The target was a DUF4351 domain-containing protein from Desulfurococcaceae.

Target sequence: MRKLLTEYRLYFDKNGVLNSEGRKLLEEMLRFLIYEHPEYKPLASKTRKEPTLSNVIKLAEVFMSLEEVEELLSQNF

Starting antibody Fv, with heavy and light chains each numbered sequentially: VH: EVQLLQSGAELVRPGALVKLSCKASGFTSNIKLFHWVKQRPEQGLEWFGWIIPVPGLSIYDPKFQGKASITADTSSNTAYLQLSSLTSEDTAVYYCAGKDPDFVGMAYWGQGTSVTVSS VL: DVLMTQTPLSLPVSLGDQASISCRSSQSLLQPNGINYLEWYLQKPGQSPKLLIYKASNRASGVPDRFSGSGSGTDFTLKISRVEAEDLGVYYCFQRMQVSSTFGGGTKLEIK

This is the structural model for those sequences.
């Protein structure tokens, strides 16, 4: 998750949708998230179907603070 | 001290386009996120979206997608709100707000820019 | 979408009174980390909003201790222990639990 947010230019296309490398990272994280927190299966399914930056941010807020998400996105330069 | 200075009042016709600015000064190198907020006459506050100026990432309330475009110019510490296809419902005061560097809410507010859409 | 409902819409008070303002959300604002991402703002007449409270109960810098926030989940309260003239204006709650953040409708604190 942190890598998707700190390096989002490498993983999201110009339309704000995950590219193939970003989807690989997302899937690795979703396996971990669903194992630890199966109650988030609907959010995981939504994010797989629509892998937009907004949906990835919603997913990130499950396991990191809003402040941490915002900081990671700000480090992207 | 951080200050947010917004551009002057706008009087425009329906269907027009307007671009509002919000320039940060003071310890502004620490403001990493700007919000835009709308307030129609005698009404409450309505959140539009936010931008992280570096690297220029914008997130919008879905109901304002297509209406609003939020951009920034990091060299001038300025955030922009562009409104298109204006109608009387866009008549409002538009505020920018900046996050405190310690991630404490919208701690810094501009003075607001009045936009009047007149037929 | 998260709907934020404030009550009352108008709260007439005498100076020195305690005031209590309620904010209800249509969805729980309590995150798995135990934090409620709810904020309170005051907008005085002719002025920009000012942050009072963040994370439901923390006072922003420079906010007098007569202001206190409480609540969790869907029900939140802002209290002013002794209302002063400078406290008059419109109070807004604000949620940041989703990418699309939402203000409440506002509560006007005014003198009787």
């Amino acid at each position: 998750m942190r890598k998707l947010l700190t390096e989002y230019r490498l993983y999201f296309d110009k339309n704000g949708v995950l590219n193939s490398e970003g989807r690989k990272l997302l899937e690795e994280m979703l396996r971990f998230l669903i194992y630890e927190h199966p109650e988030y299966k609907p959010l995981a399914s939504k994010t797989r179907k629509e892998p937009t930056l907004s949906n990835v941010i919603k997913l990130a807020e499950v396991f990191m603070s809003l402040e941490e998400v915002e900081e990671l996105l700000s480090q992207n330069f | 001290e951080v200050q947010l200075l917004q551009s002057g009042a706008e009087l425009v016709r329906p269907g027009a386009l307007v671009k509002l600015s919000c320039k940060a000064s003071g310890f502004t190198s620490n403001i990493k996120l700007f919000h835009w907020v709308k307030q129609r006459p005698e009404q409450g506050l309505e959140w539009f979206g936010w931008i992280i100026p570096v690297p220029g990432l914008s997130i919008y309330d879905p109901k304002f997608q297509g209406k609003a475009s939020i951009t920034a110019d990091t060299s001038s510490n300025t955030a922009y709100l562009q409104l298109s296809s204006l109608t009387s419902e866009d008549t409002a005061v538009y505020y920018c707000a900046g996050k405190d560097p310690d991630f404490v809410g919208m701690a810094y507010w501009g003075q607001g820019t009045s936009v009047t859409v007149s037929s | 979408d998260v709907l934020m409902t404030q009550t009352p819409l108008s709260l007439p008070v005498s100076l020195g009174d305690q005031a209590s303002i309620s904010c209800r959300s249509s969805q729980s604002l309590l995150q798995p980390n135990g934090i409620n991402y709810l904020e309170w703002y005051l907008q005085k007449p002719g002025q920009s909003p000012k942050l009072l409270i963040y994370k439901a109960s923390n006072r922003a810098s420079g906010v007098p201790d007569r202001f206190s926030g409480s609540g969790s989940g869907t029900d939140f309260t802002l209290k002013i222990s002794r209302v002063e003239a400078e406290d008059l204006g419109v109070y807004y709650c604000f949620q940041r639990m989703q990418v699309s953040s939402t203000f409440g409708g506002g509560t006007k604190l005014e003198i009787k």

All structures and binding outcomes were computed rather than measured, with each variant judged by the score of its predicted interface.

The first variant carried heavy I59→Q, at a CDR-H2 isoleucine that grazed target S54 and I57. Predicted affinity fell, and the starting design remained the parent sequence. The variant could not be placed reliably on the target; a polar amide may have been a poor neighbour for target I57.

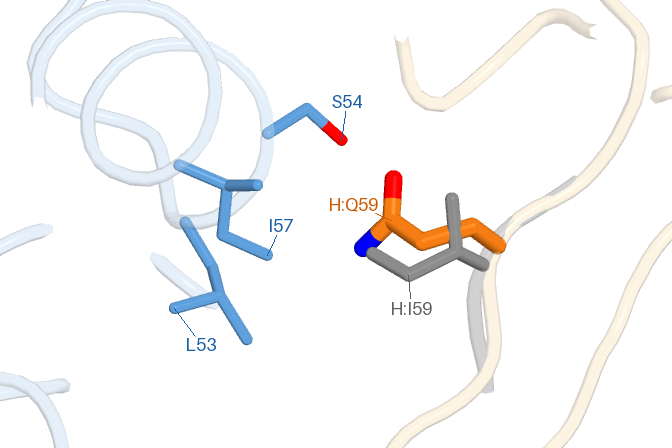
Heavy I59→Q is overlaid on the parent pose near target L53, S54 and I57, with the old side chain gray, the new one orange and target residues blue. Each close-up shows one of several predicted models, with close polar atoms joined by dashes; only those that persist from model to model count as bonds in the text.

Light R96→Y replaced a CDR-L3 arginine that lay against target L66 and formed a salt bridge with target E70. The replacement was predicted to diminish binding and was dropped. No dependable pose emerged, possibly because tyrosine offered bulk without a positive charge to pair with the glutamate.

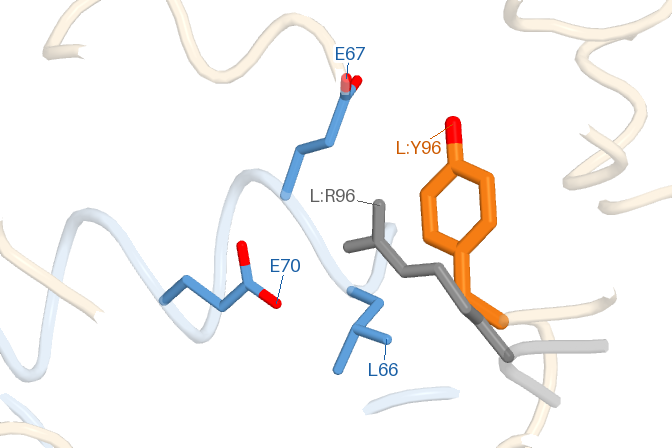
Light R96→Y is shown with target L66, E67 and E70.

Heavy I59→L returned to the isoleucine at the edge of target S54 and I57. Predicted affinity was essentially unchanged, so isoleucine stayed. Leucine brushed target L53 and I57, and its tolerance, in contrast to glutamine, suggested a preference for a hydrophobic side chain.

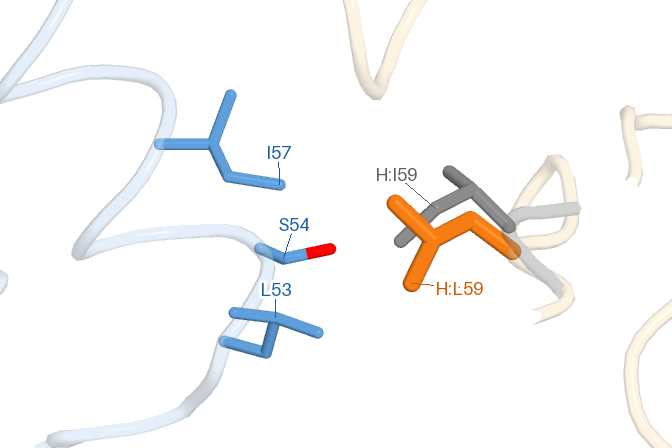
Heavy I59→L is shown with target L53, S54 and I57.

Heavy L57→I altered a CDR-H2 leucine that rested on target Y8, L53 and L73. This variant was superior by the score and became the parent sequence. Isoleucine kept target Y8 and L73 but left L53, while heavy P55, heavy F103 and light Y37 lost their packing against target Y8, E67 and L66, respectively. A β-branched side chain may have fitted this hydrophobic patch better, but the contacts alone did not explain the gain.

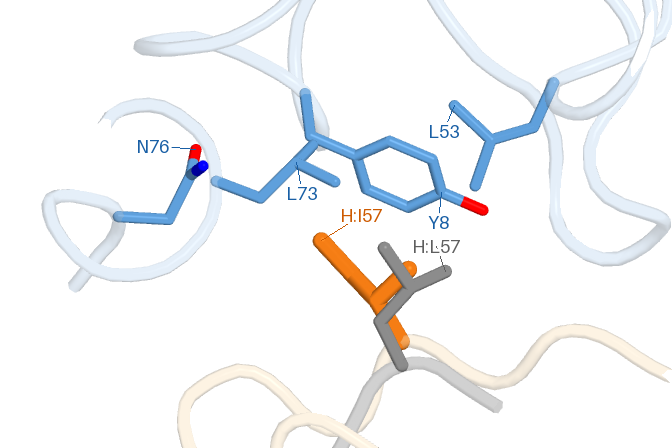
Heavy L57→I is shown with target Y8, L53, L73 and N76.

In CDR-H1, heavy L33→G removed a side chain that leaned on target E70. Predicted affinity fell steeply, and leucine was retained. The binding arrangement became uncertain. Glycine may have left a gap beside the glutamate and its salt bridges, or made the loop too flexible.

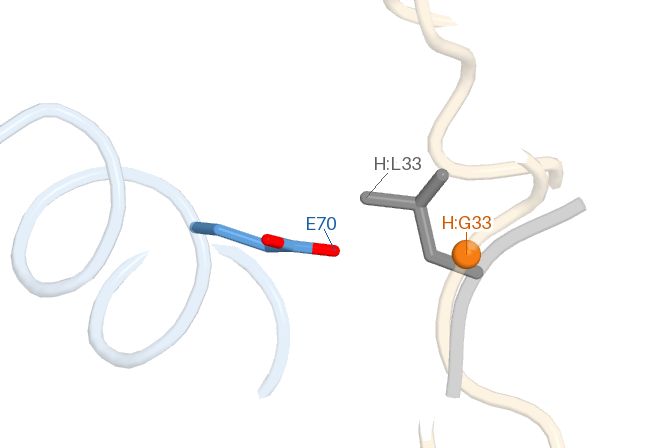
Heavy L33→G is shown with target E70.

Light N33→D placed a negative charge in CDR-L1, where asparagine had made marginal contact with target S65. It was predicted to boost binding and was carried forward. Aspartate touched the serine just as lightly, but packing appeared between light Q31 and target S65, heavy V54 and target F77, and heavy P55 and target R9. The benefit may therefore have been indirect, arising from a small shift in how the antibody sat.

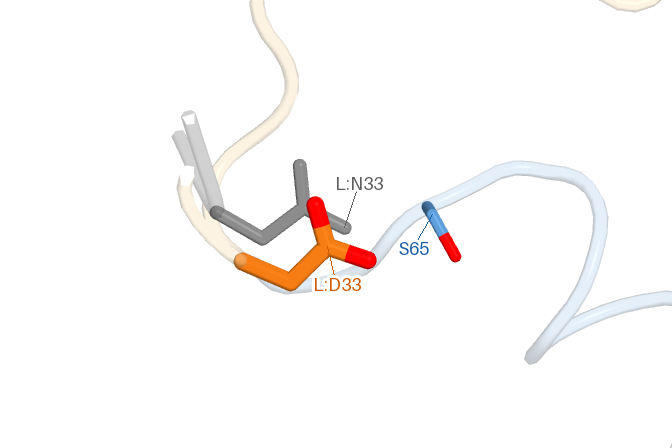
Light N33→D is shown with target S65.

Light Q98→H changed a CDR-L3 glutamine that skimmed target E61 and L66. The variant was level with the parent sequence by the score and was not adopted. Histidine lay against target E61 and made both side-chain and backbone hydrogen bonds to it. Light R96 gained a salt bridge with target E67, while light V99 gained contact with target S54 but lost its backbone hydrogen bond to E61. That loss may have offset the additions.

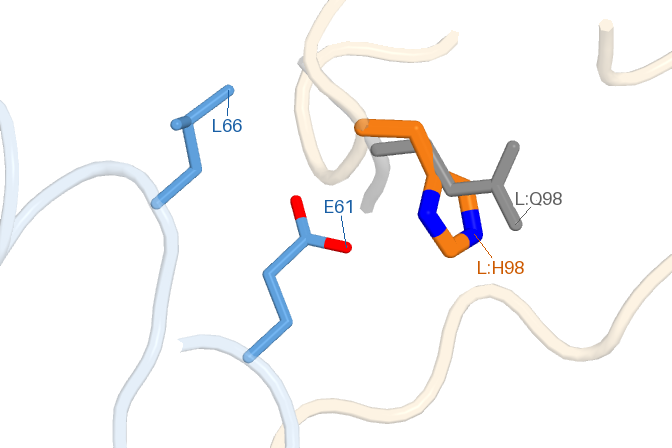
Light Q98→H is shown with target E61 and L66.

Heavy K99→F exchanged the CDR-H3 lysine that was salt-bridged to target E70. It was predicted to diminish binding greatly and was set aside. The complex could not be modelled with confidence, plausibly because an uncharged ring could not compensate the carboxylate as lysine had.

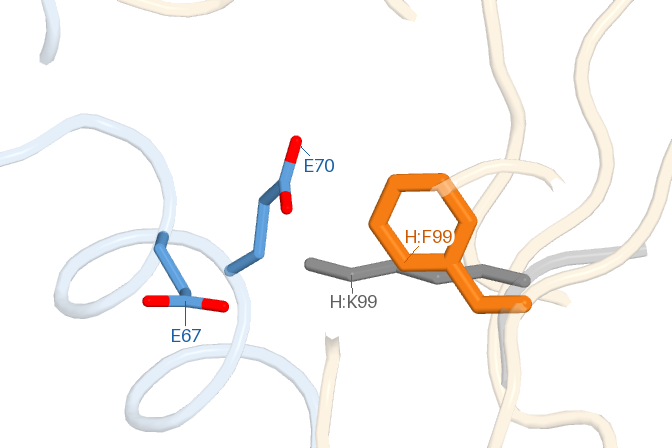
Heavy K99→F is shown with target E67 and E70.

The next variant combined light P32→L + light V99→L. The proline had contacted target F63 and M64, and the valine had contacted target I57 and K58 while hydrogen bonding to E61 through its backbone. Predicted affinity rose, and both replacements entered the parent sequence. Light L32 only grazed target V62, whereas light L99 kept the I57 contact and the backbone bond. A change in loop shape or a better hydrophobic fit could have contributed, but neither replacement was tested alone.

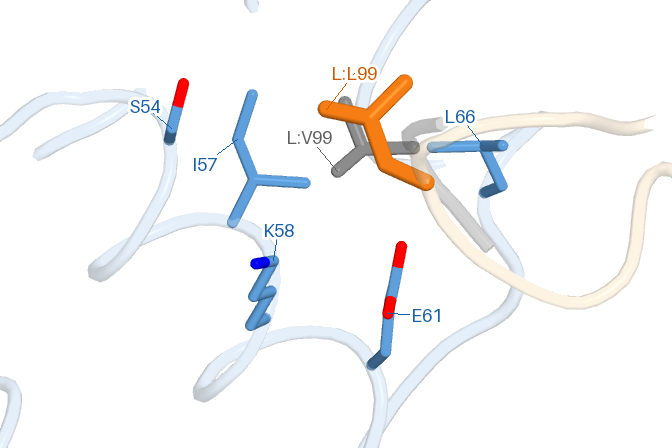
Light V99→L is shown with target S54, I57, K58, E61 and L66.

Heavy L33→F + heavy I57→Q changed the leucine beside target E70 and the isoleucine on target Y8 and L73. The pair was far inferior by the score and was discarded. No reliable pose was obtained. Crowding by phenylalanine, a polar amide on a hydrophobic patch, or both might have been responsible.

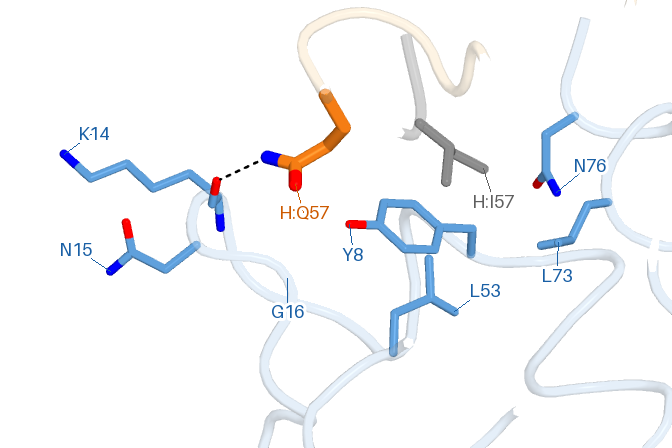
Heavy I57→Q is shown with target Y8, K14, N15, G16, L53, L73 and N76.

In heavy P55→D + light Y37→R, the proline had sat against target R9 and N76, and the tyrosine against target S65 and E67. Predicted affinity fell sharply, so neither replacement was kept. New contacts could not be assigned with confidence. Although each new charge was opposite to that of a nearby target residue, proline's rigidity or tyrosine's flat surface may have mattered more.

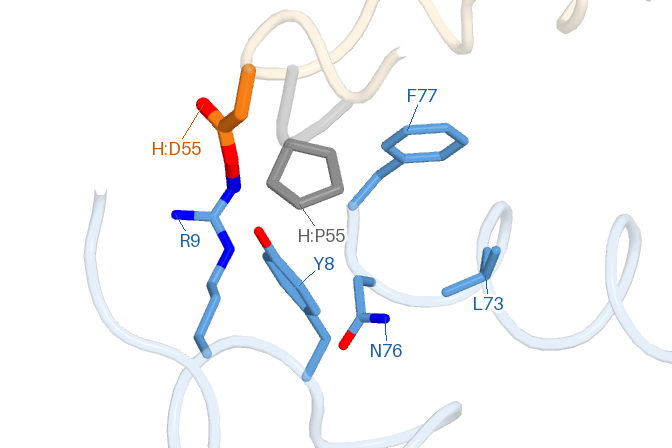
Heavy P55→D is shown with target Y8, R9, L73, N76 and F77.

Light M97→F replaced a CDR-L3 methionine that scarcely reached target E61 and L66. The variant was markedly inferior by the score, and methionine stayed. Phenylalanine found no consistent target contact. Heavy I57 and light L32 gained packing against target L53 and V62, but heavy I52, heavy I59 and light Y37 lost theirs against target S74, I57 and E67, respectively. The rigid ring may have disturbed the loop and shifted the wider interface.

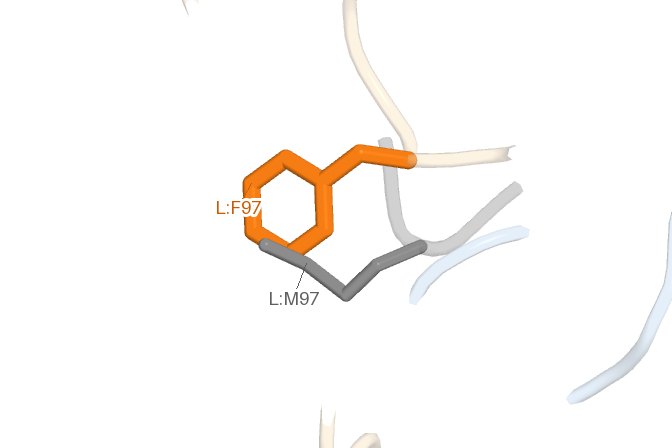
Light M97→F is shown with the parent binder overlaid on the new pose and no target residue near enough to draw.

Heavy L33→G + light R96→K altered two neighbours of target E70: the leucine resting on it and the salt-bridged arginine, which also touched target L66. Together they were predicted to diminish binding severely and were rejected. The pose was unresolved. Because the glycine replacement had already done comparable harm alone, the result said little about lysine.

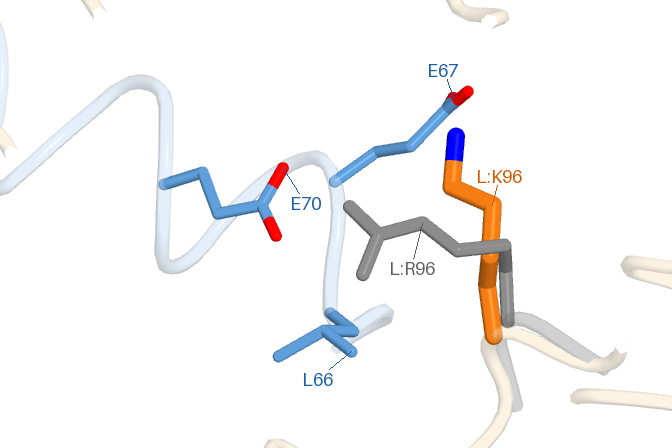
Light R96→K is overlaid on the parent pose near target L66, E67 and E70.

Light R96→F + light L99→V changed the same arginine and restored valine where leucine had contacted target I57 and, through its backbone, E61. A large fall in predicted affinity left the parent sequence in place. There was no trustworthy pose. Loss of the positive charge seemed the likelier cause, given the earlier tyrosine result, although the two effects were not separated.

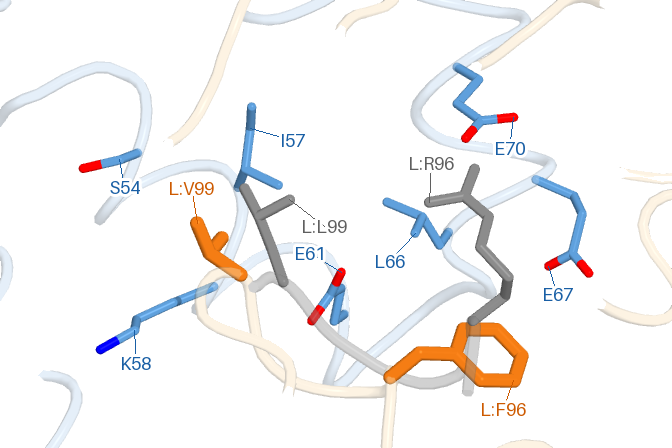
Light R96→F + light L99→V are shown with target S54, I57, K58, E61, L66, E67 and E70.

Light S101→L enlarged a CDR-L3 residue in faint contact with target L66. Predicted affinity rose, and the replacement was adopted. Leucine likewise only brushed target L66, and light R96 ceased to pack against that residue. A less polar neighbour may have suited the target leucine, though the contacts gave no clear explanation.

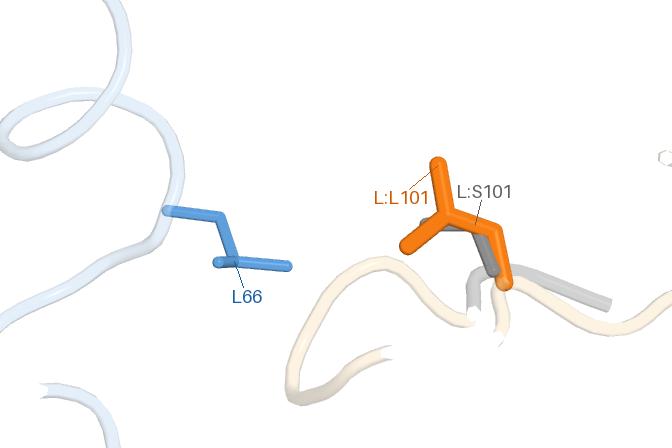
Light S101→L is shown with target L66.

Light L99→I altered a leucine that now lay against target I57 and L66, with its backbone bonded to E61. Predicted affinity held steady, and leucine was retained. Isoleucine preserved these contacts and added target S54 and K58, but the salt bridge between light R96 and target E70 disappeared, perhaps cancelling the extra packing.

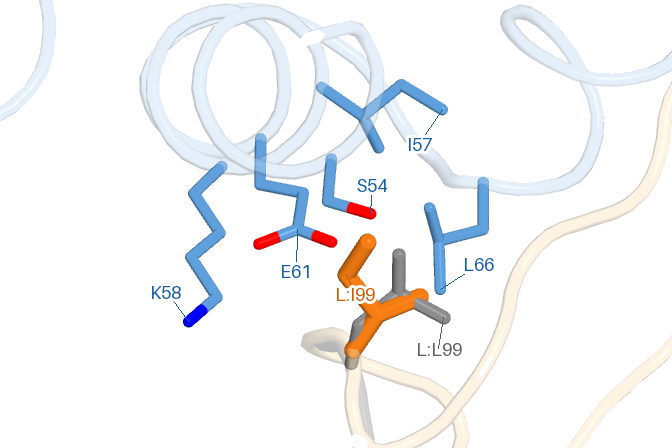
Light L99→I is shown with target S54, I57, K58, E61 and L66.

The best design overall carried heavy L57→I + light P32→L + light N33→D + light V99→L + light S101→L. It was far superior to the starting design by the score, and its interface was predicted with moderate confidence.

Final sequence: VH: EVQLLQSGAELVRPGALVKLSCKASGFTSNIKLFHWVKQRPEQGLEWFGWIIPVPGISIYDPKFQGKASITADTSSNTAYLQLSSLTSEDTAVYYCAGKDPDFVGMAYWGQGTSVTVSS VL: DVLMTQTPLSLPVSLGDQASISCRSSQSLLQLDGINYLEWYLQKPGQSPKLLIYKASNRASGVPDRFSGSGSGTDFTLKISRVEAEDLGVYYCFQRMQLSLTFGGGTKLEIK

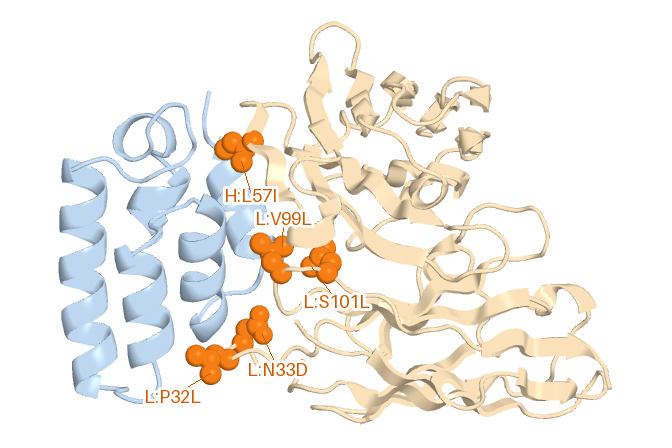
The whole final complex is shown with the target pale blue, the binder pale orange and side chains that differ from the start as orange spheres.

Taken together, the predictions favored a binder that met the target's acidic helix with positive charge: heavy K99 and light R96 paired with target E70, and light K55, which was never varied, with target E67. Around these charges they favored aliphatic side chains, with heavy L33 against target E70, heavy I52 on L73 and S74, heavy I57 on Y8 and L73, isoleucine or leucine at heavy 59 near target L53 and I57, and either residue at light 99 on target I57 and L66. The backbone of light 99 also bonded to target E61, while light Q31, L32 and Y37 covered target F63 to S65. At the margins, aspartate at light 33 and leucine at light 101 were preferred despite little direct contact.

The predictions disfavored aromatic residues in place of heavy K99, light R96 or light M97, glycine at heavy 33 and glutamine at heavy 59. They also disfavored heavy L33→F + heavy I57→Q and heavy P55→D + light Y37→R, although only as pairs. Additional contacts alone did not ensure higher predicted affinity; the favored designs kept the charged partners of target E70 and adjusted the residues around them.